# A nanobody against a HigA antitoxin

The target was a bacterial HigA family addiction module antitoxin, possibly a single domain of it.

Target sequence: MRISQYQLAKAINVPARRINEIVHGKRAVTPDTGLRLSRYFGLSERFWLNLQMQYDLEVTKDSLQERLDSEVKPLSCHHSKWI

Starting nanobody, numbered sequentially along the chain: QVQLVETGGGLVQAGGSLRLSCAASGRTFSKYDMAWFRQAPGTEREFVALILPSGYALYADSVKGRFVISRDNDKNMAYLQMNSLKSEDTAIYYCGAGSGGLRSLIQFFFGGSYWGQGTQVTVSS

Folding the sequences together gives this model.
Amino acid sequence: MRISQYQLAKAINVPARRINEIVHGKRAVTPDTGLRLSRYFGLSERFWLNLQMQYDLEVTKDSLQERLDSEVKPLSCHHSKWI
Amino acid sequence: QVQLVETGGGLVQAGGSLRLSCAASGRTFSKYDMAWFRQAPGTEREFVALILPSGYALYADSVKGRFVISRDNDKNMAYLQMNSLKSEDTAIYYCGAGSGGLRSLIQFFFGGSYWGQGTQVTVSS
């Protein structure tokens, strides 16, 4: 892999700052940018958004996982009448 | 730093299977995203598969359903099980390691990651 962030930005017609911010975690990949990246790299149209969603979920679970049970109860655990 | 060594390449008939292995040295293997790329002569490296520390995997469309990436964090190993091989799968296969998930995935494409020396896979018709 030998393409720079600048060369990628030019190739997919986005501002170079957008690529830099995505790489540094300051900007999410939008559907627009995801489609451009997928077309350029020959990947499926959902590739980048699926990966972003999975990564963000895993990072969030690492920080929240132990507290999730205590902070949020499933609807079935609120001792309400049955649904 | 991490050093990566690919093994398991070889000559196989079309329709056959191979399993590639990637041995990693380093203390933080369990934190790396692991990827396989491949390169045929005269072409750019092509993405094959990626696996996150959690085991979540993504594949190029050309290999989906035929290849399976996996990892063993206890042994510092990543694997690529290649089934139903085709002549167009002939390439040098490279194992890569990166960190930061999606946001660093672009760096797999730009050389901001660690790579092995590669292992040759040749599929005869």

Every structure and binding outcome here came from computational prediction, and none was measured in an assay.

## CDR2 and the CDR3 loop

Once Y56T was made in the binder's CDR2, the predicted interaction weakened. Threonine still lay against target Q54, as tyrosine had, but binder L52 lost target L51, and binder L58 lost target F47. The large ring may have helped seat its neighbours. We stayed with the starting design.

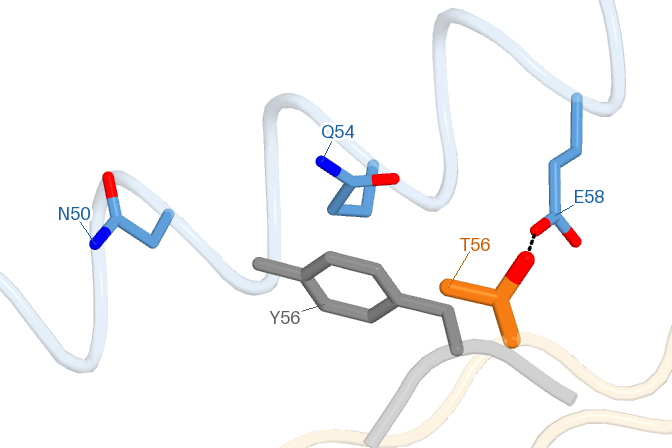
Binder Y56T near target N50, Q54 and E58, with the old side chain gray, the new one orange and target residues blue. In every panel, a dashed line is a polar contact in that particular model; the text goes by what most predictions agree on, which may be fewer bonds.

Our model estimated that R103L, Q107E and F109Y, all in CDR3, left binding about the same. Position 103 traded target V23 and G25 for I22, while 107 had no steady partner either way. Y109 kept target F41 and exchanged M1 and W48 for I3, including a backbone hydrogen bond. These trades may have cancelled out, and none was kept.

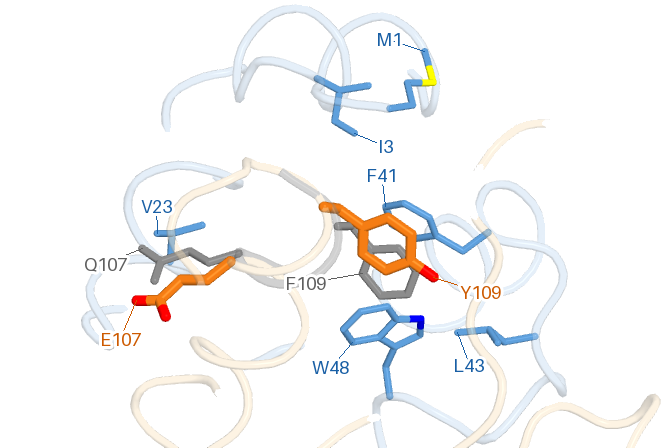
Binder F109Y and Q107E with target M1, I3, V23, F41, L43 and W48.

With S54I, G101F and F110K, predicted binding deteriorated. Binder S54 had hydrogen-bonded to target E58, G101 had grazed Y55, and F110 had rested on I3, S4 and L8. The variant could not be placed reliably, so we had no new contacts to read. A charge beside greasy residues was one plausible problem among several.

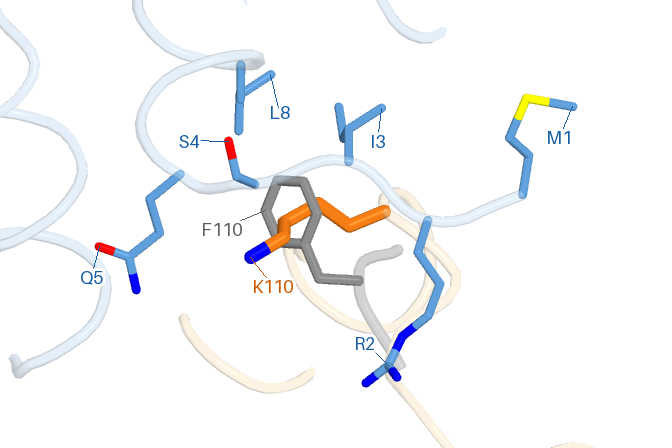
Binder F110K beside target M1 through Q5 and L8.

For S54G, L105G and F108A, the predicted direction was downward. Glycine at 54 gave up the hydrogen bond to target E58. Glycine at 105 only brushed target W48 and L51, where leucine had covered both and F47 too. Position 108 lost a faint touch on target M1, and binder L102, R103 and F110 also shed contacts. Trimming so much at once probably left the surfaces poorly filled.

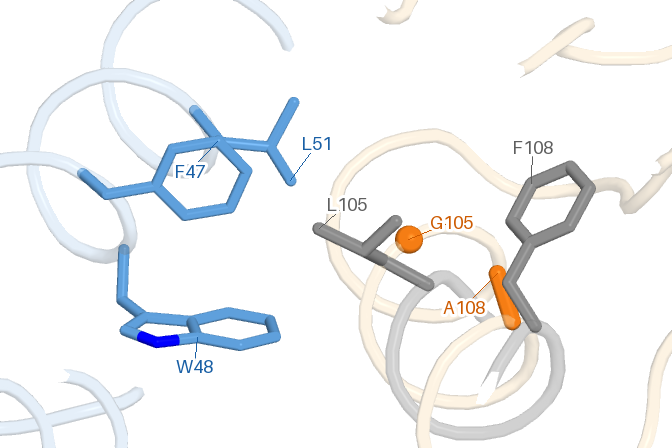
Binder L105G and F108A with target F47, W48 and L51.

## The flanks of CDR3

We rated L50I, G100S and F110Y as probably indistinguishable from the starting design. Binder position 50 let go of target L51, and 100 still only skimmed Y55. Y110 made a backbone hydrogen bond to target I3 and swapped S4 and L8 for Q5 and V23, while binder R45 and F109 left M1. The contacts shifted with no evident net gain.

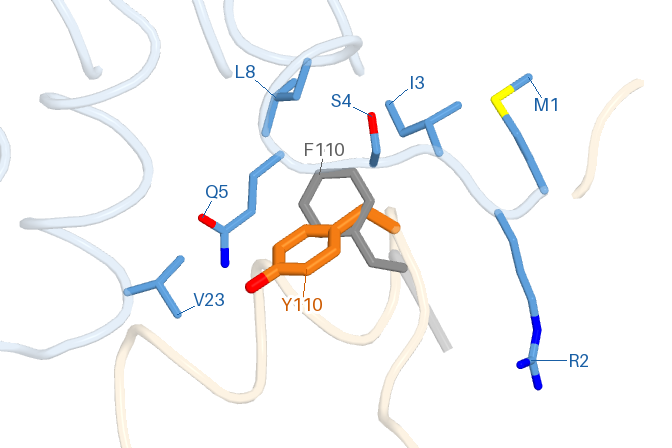
Binder F110Y with target M1 through Q5, L8 and V23.

After G100T and L105F, the modelled interaction was preserved. T100 settled against target Y55, and F105 added L43 to leucine's partners F47, W48 and L51. Elsewhere, binder R45 lost target M1, and binder L52 lost L51. There seemed to be room for larger side chains, but little reward.

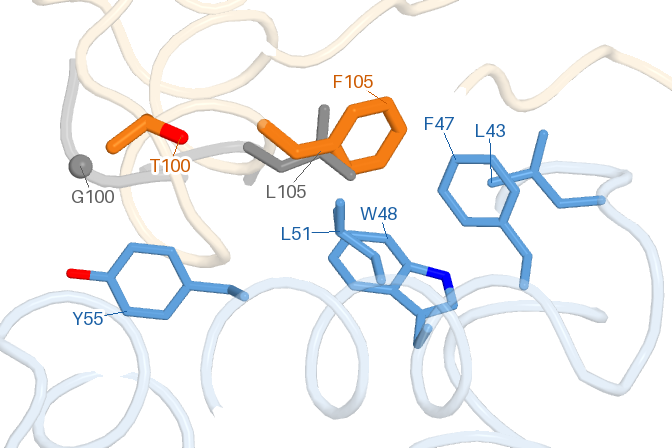
Binder L105F and G100T with target L43, F47, W48, L51 and Y55.

The model estimated that G111F made little difference to binding. Glycine had scarcely reached target M1, whereas the ring met Q5 and V23. Binder F109 and F110 picked up target L43 and F41, respectively, but contacts with M1 and S4 disappeared. The starting sequence remained the best design so far.

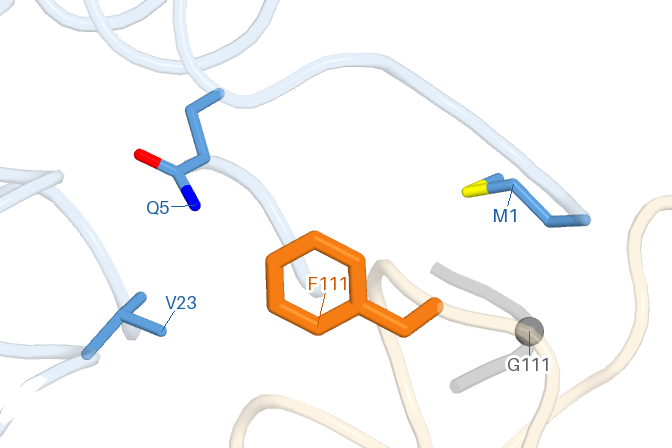
Binder G111F near target M1, Q5 and V23.

## Around the target's F47, L51 and Y55

With L58M in CDR2, predicted binding improved. Methionine met the same target residues as leucine, F47 and L51, and binder L52 actually lost L51, so the contacts alone did not explain the gain. A flexible, unbranched side chain may have fitted better, and sulfur often sits well against aromatic rings. We carried M58 forward.

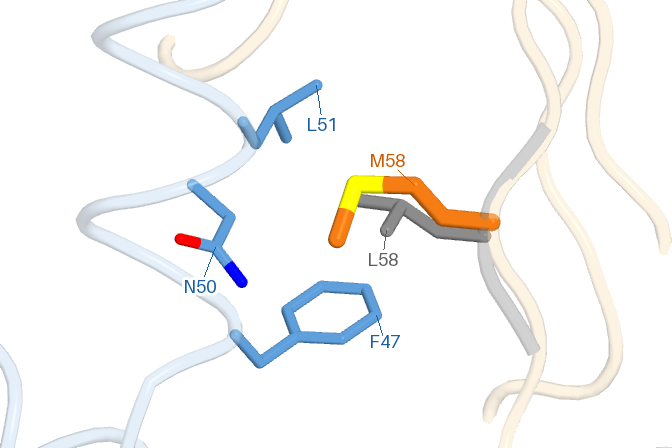
Binder L58M beside target F47, N50 and L51.

For L105I and F110L, the predicted trend was upward. I105 kept target W48 and L51 and traded F47 for Y55. L110 narrowed phenylalanine's spread to target I3 and L8, adding a backbone hydrogen bond to I3. Target Y55 also gained a hydrogen bond from binder D33 and packing from L52, while binder L50 moved from target L51 to F47. Although contacts with target V23 and G25 were lost, the pair may have seated the loops better. Both mutations joined the best design so far.

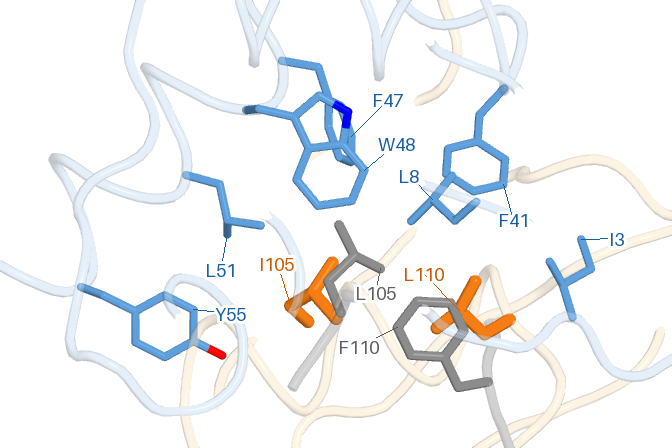
Binder F110L and L105I with target I3, L8, F41, F47, W48, L51 and Y55.

We rated D33Y, S54G and L110F as probably far looser than the best design so far. The binder lost its hydrogen bonds from position 33 to target Y55 and from 54 to E58, and I105 slipped off W48 and Y55. F110 kept leucine's contacts and added target Q5, which suggested that the trouble lay elsewhere, though no mutation was isolated. We kept none.

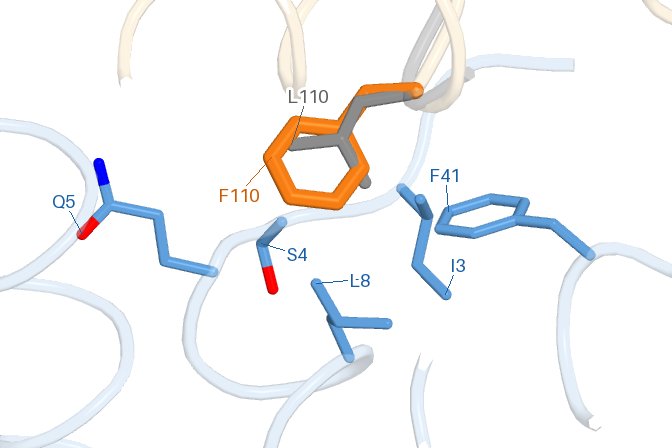
Binder L110F with target I3, S4, Q5, L8 and F41.

## The edges at target Q54 and V23

Once Y56Q was introduced, the predicted interaction suffered. Glutamine still touched target Q54, and the backbone of binder G111 gained a hydrogen bond to R2, but binder S54 lost its bond to E58. As with threonine, removing the ring seemed to unsettle neighbouring CDR2 contacts, so tyrosine stayed.

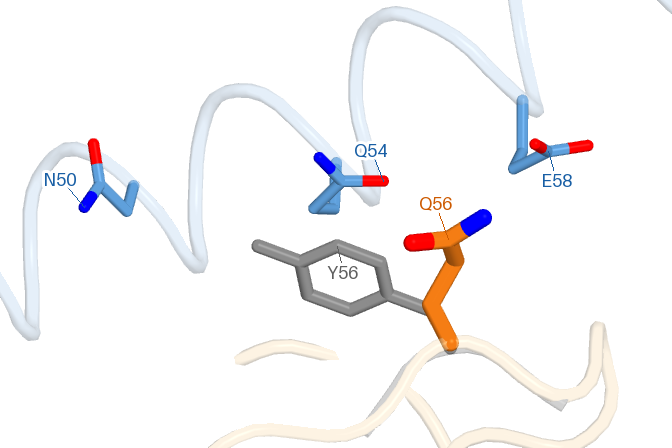
Binder Y56Q near target N50, Q54 and E58.

Our model estimated that I106Y bound about as well as the best design so far. Tyrosine retained isoleucine's hold on target V23 and W48 and reached I22, while binder D61 picked up S44. The site apparently accepted either large side chain, and we kept isoleucine.

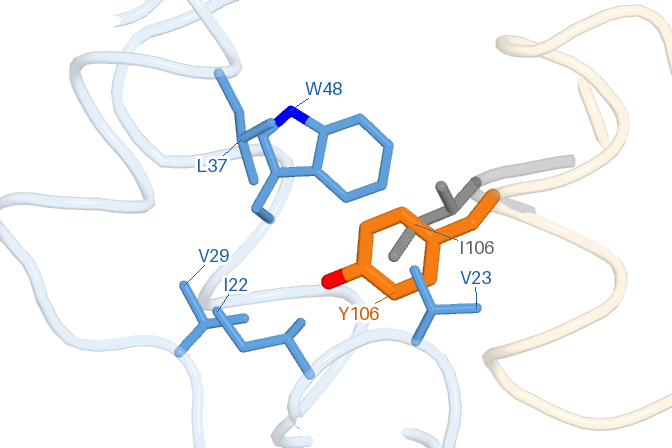
Binder I106Y with target I22, V23, V29, L37 and W48.

With R103Y, predicted binding held steady. Both side chains leaned on target V23, so arginine's charge seemed to contribute little. The mutation was not adopted.

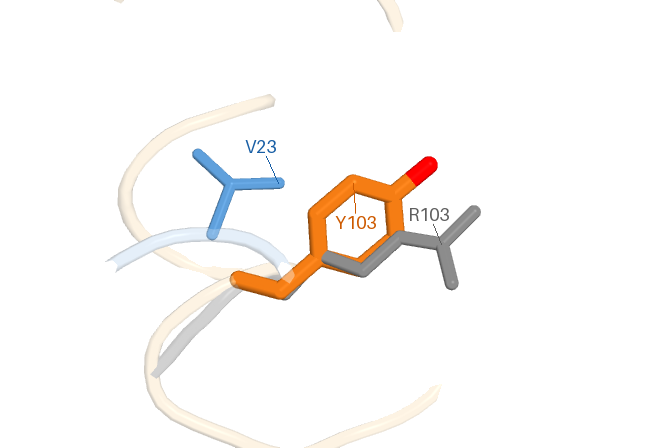
Binder R103Y beside target V23.

For Y56H and I105A, the prediction moved neither up nor down. H56 stayed on target Q54, consistent with a preference for a ring there. A105 kept only target W48, giving up L51 and Y55, and binder L50 left F47. Binder R103 gained a hydrogen bond to the backbone of target V23, and I106 reached I22, perhaps compensating. Neither mutation went forward.

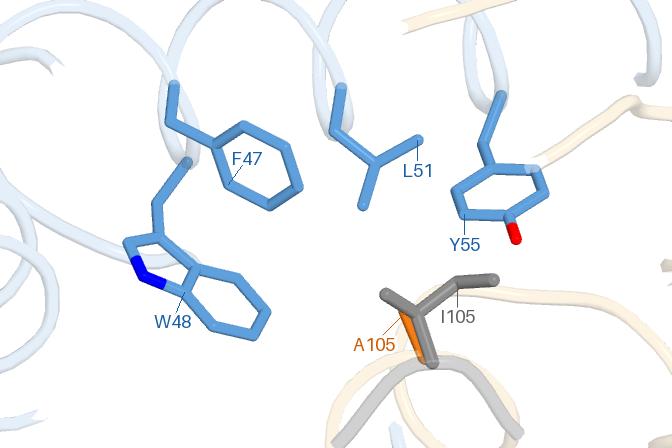
Binder I105A with target F47, W48, L51 and Y55.

## Across the hydrophobic face

We rated L52N, M58A and L110W as probably looser than the best design so far. N52 kept target Y55 and hydrogen-bonded to E58, but abandoned L51 and Q54. A58 lost target L51 and hardly reached F47. W110 kept its hold on target I3 while trading L8 for V23. Binder L50 also left target F47, and G101 lost its backbone bond to Y55. Thinner hydrophobic cover was a plausible cost, and we dropped the variant.

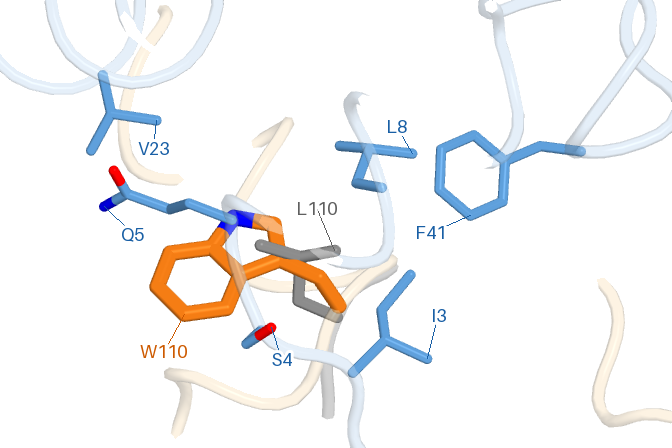
Binder L110W with target I3, S4, Q5, L8, V23 and F41.

Once L52R, I106Q and F109L were made, the predicted interaction weakened sharply. Binder L52 had covered target L51, Q54 and Y55; I106 had covered V23 and W48; and F109 had spanned F41, L43, F47 and W48. No trustworthy arrangement emerged for this discarded variant. Adding polar groups while removing a ring may have spoiled the hydrophobic fit, but we could not apportion the effect.

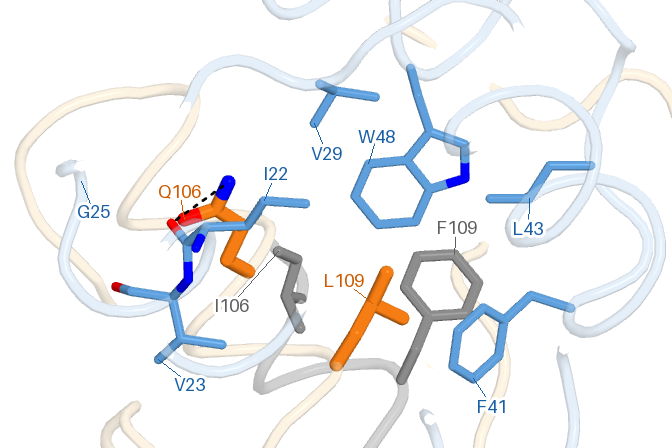
Binder F109L and I106Q with target I22, V23, G25, V29, F41, L43 and W48.

Our model estimated that G101P, R103G and S104F boosted binding. P101 replaced glycine's backbone hydrogen bond to target Y55 with packing on L51 and Y55. G103 only brushed target I22 and V23, where arginine had rested on V23, and 104 had no steady partner before or after. Binder Q107 gained target V23, L110 gained Q5, and L50 returned from F47 to L51, while binder D33 and L52 lost Y55. Proline may have stiffened the loop and glycine eased its turn, but the three were never separated, and we kept them all.

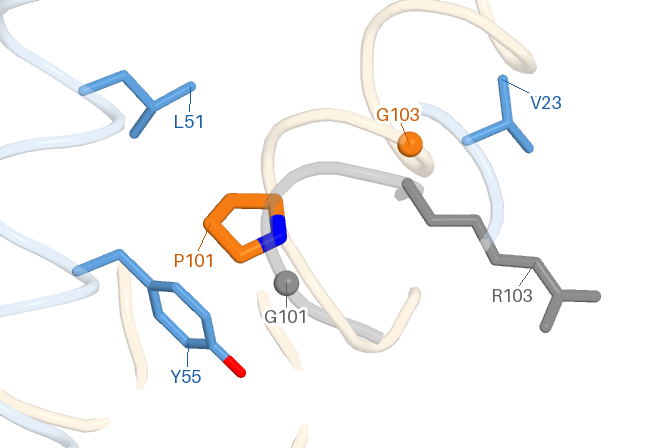
Binder G101P and R103G with target V23, L51 and Y55.

## The whole interface

That variant was the overall best, carrying L58M, G101P, R103G, S104F, L105I and F110L. It had a confidently modelled interface and was predicted to bind far better than the start.

Final sequence: QVQLVETGGGLVQAGGSLRLSCAASGRTFSKYDMAWFRQAPGTEREFVALILPSGYAMYADSVKGRFVISRDNDKNMAYLQMNSLKSEDTAIYYCGAGSGPLGFIIQFFLGGSYWGQGTQVTVSS

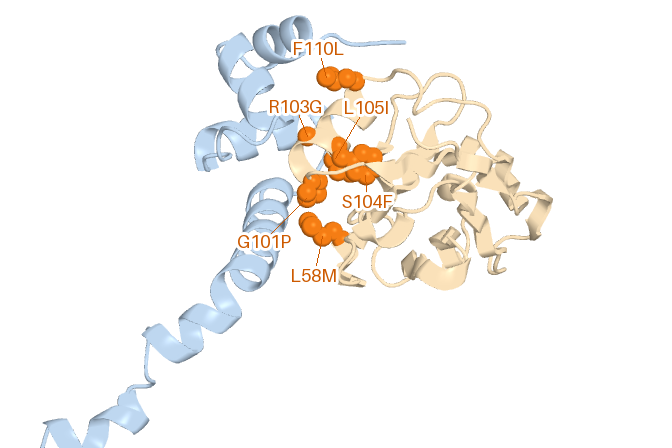
The final complex, with the target pale blue, the binder pale orange and side chains that differ from the start as orange spheres.

The predictions favored hydrophobic cover over the target's helical face at F41, F47, W48, L51 and Y55. Binder M58, P101, L102, I105, I106 and F109 supplied much of it, supported by L50 and the binder's own F47. Methionine at 58 was the only gain traced to a single mutation. Positions 103, 105 and 106 accepted varied sizes, and extra bulk alone brought no predicted benefit.

At the edges, the predictions favored a ring at binder 56 against target Q54, and serine at 54 to hydrogen-bond with E58, although 54 never changed alone. Leucine at 110 suited target I3 and L8, with its backbone bonded to I3. The predictions argued against threonine or glutamine at 56 and, on evidence from combined mutations only, against polar or charged replacements at 52 and 106, lysine at 110, or shrinking 58 and 109.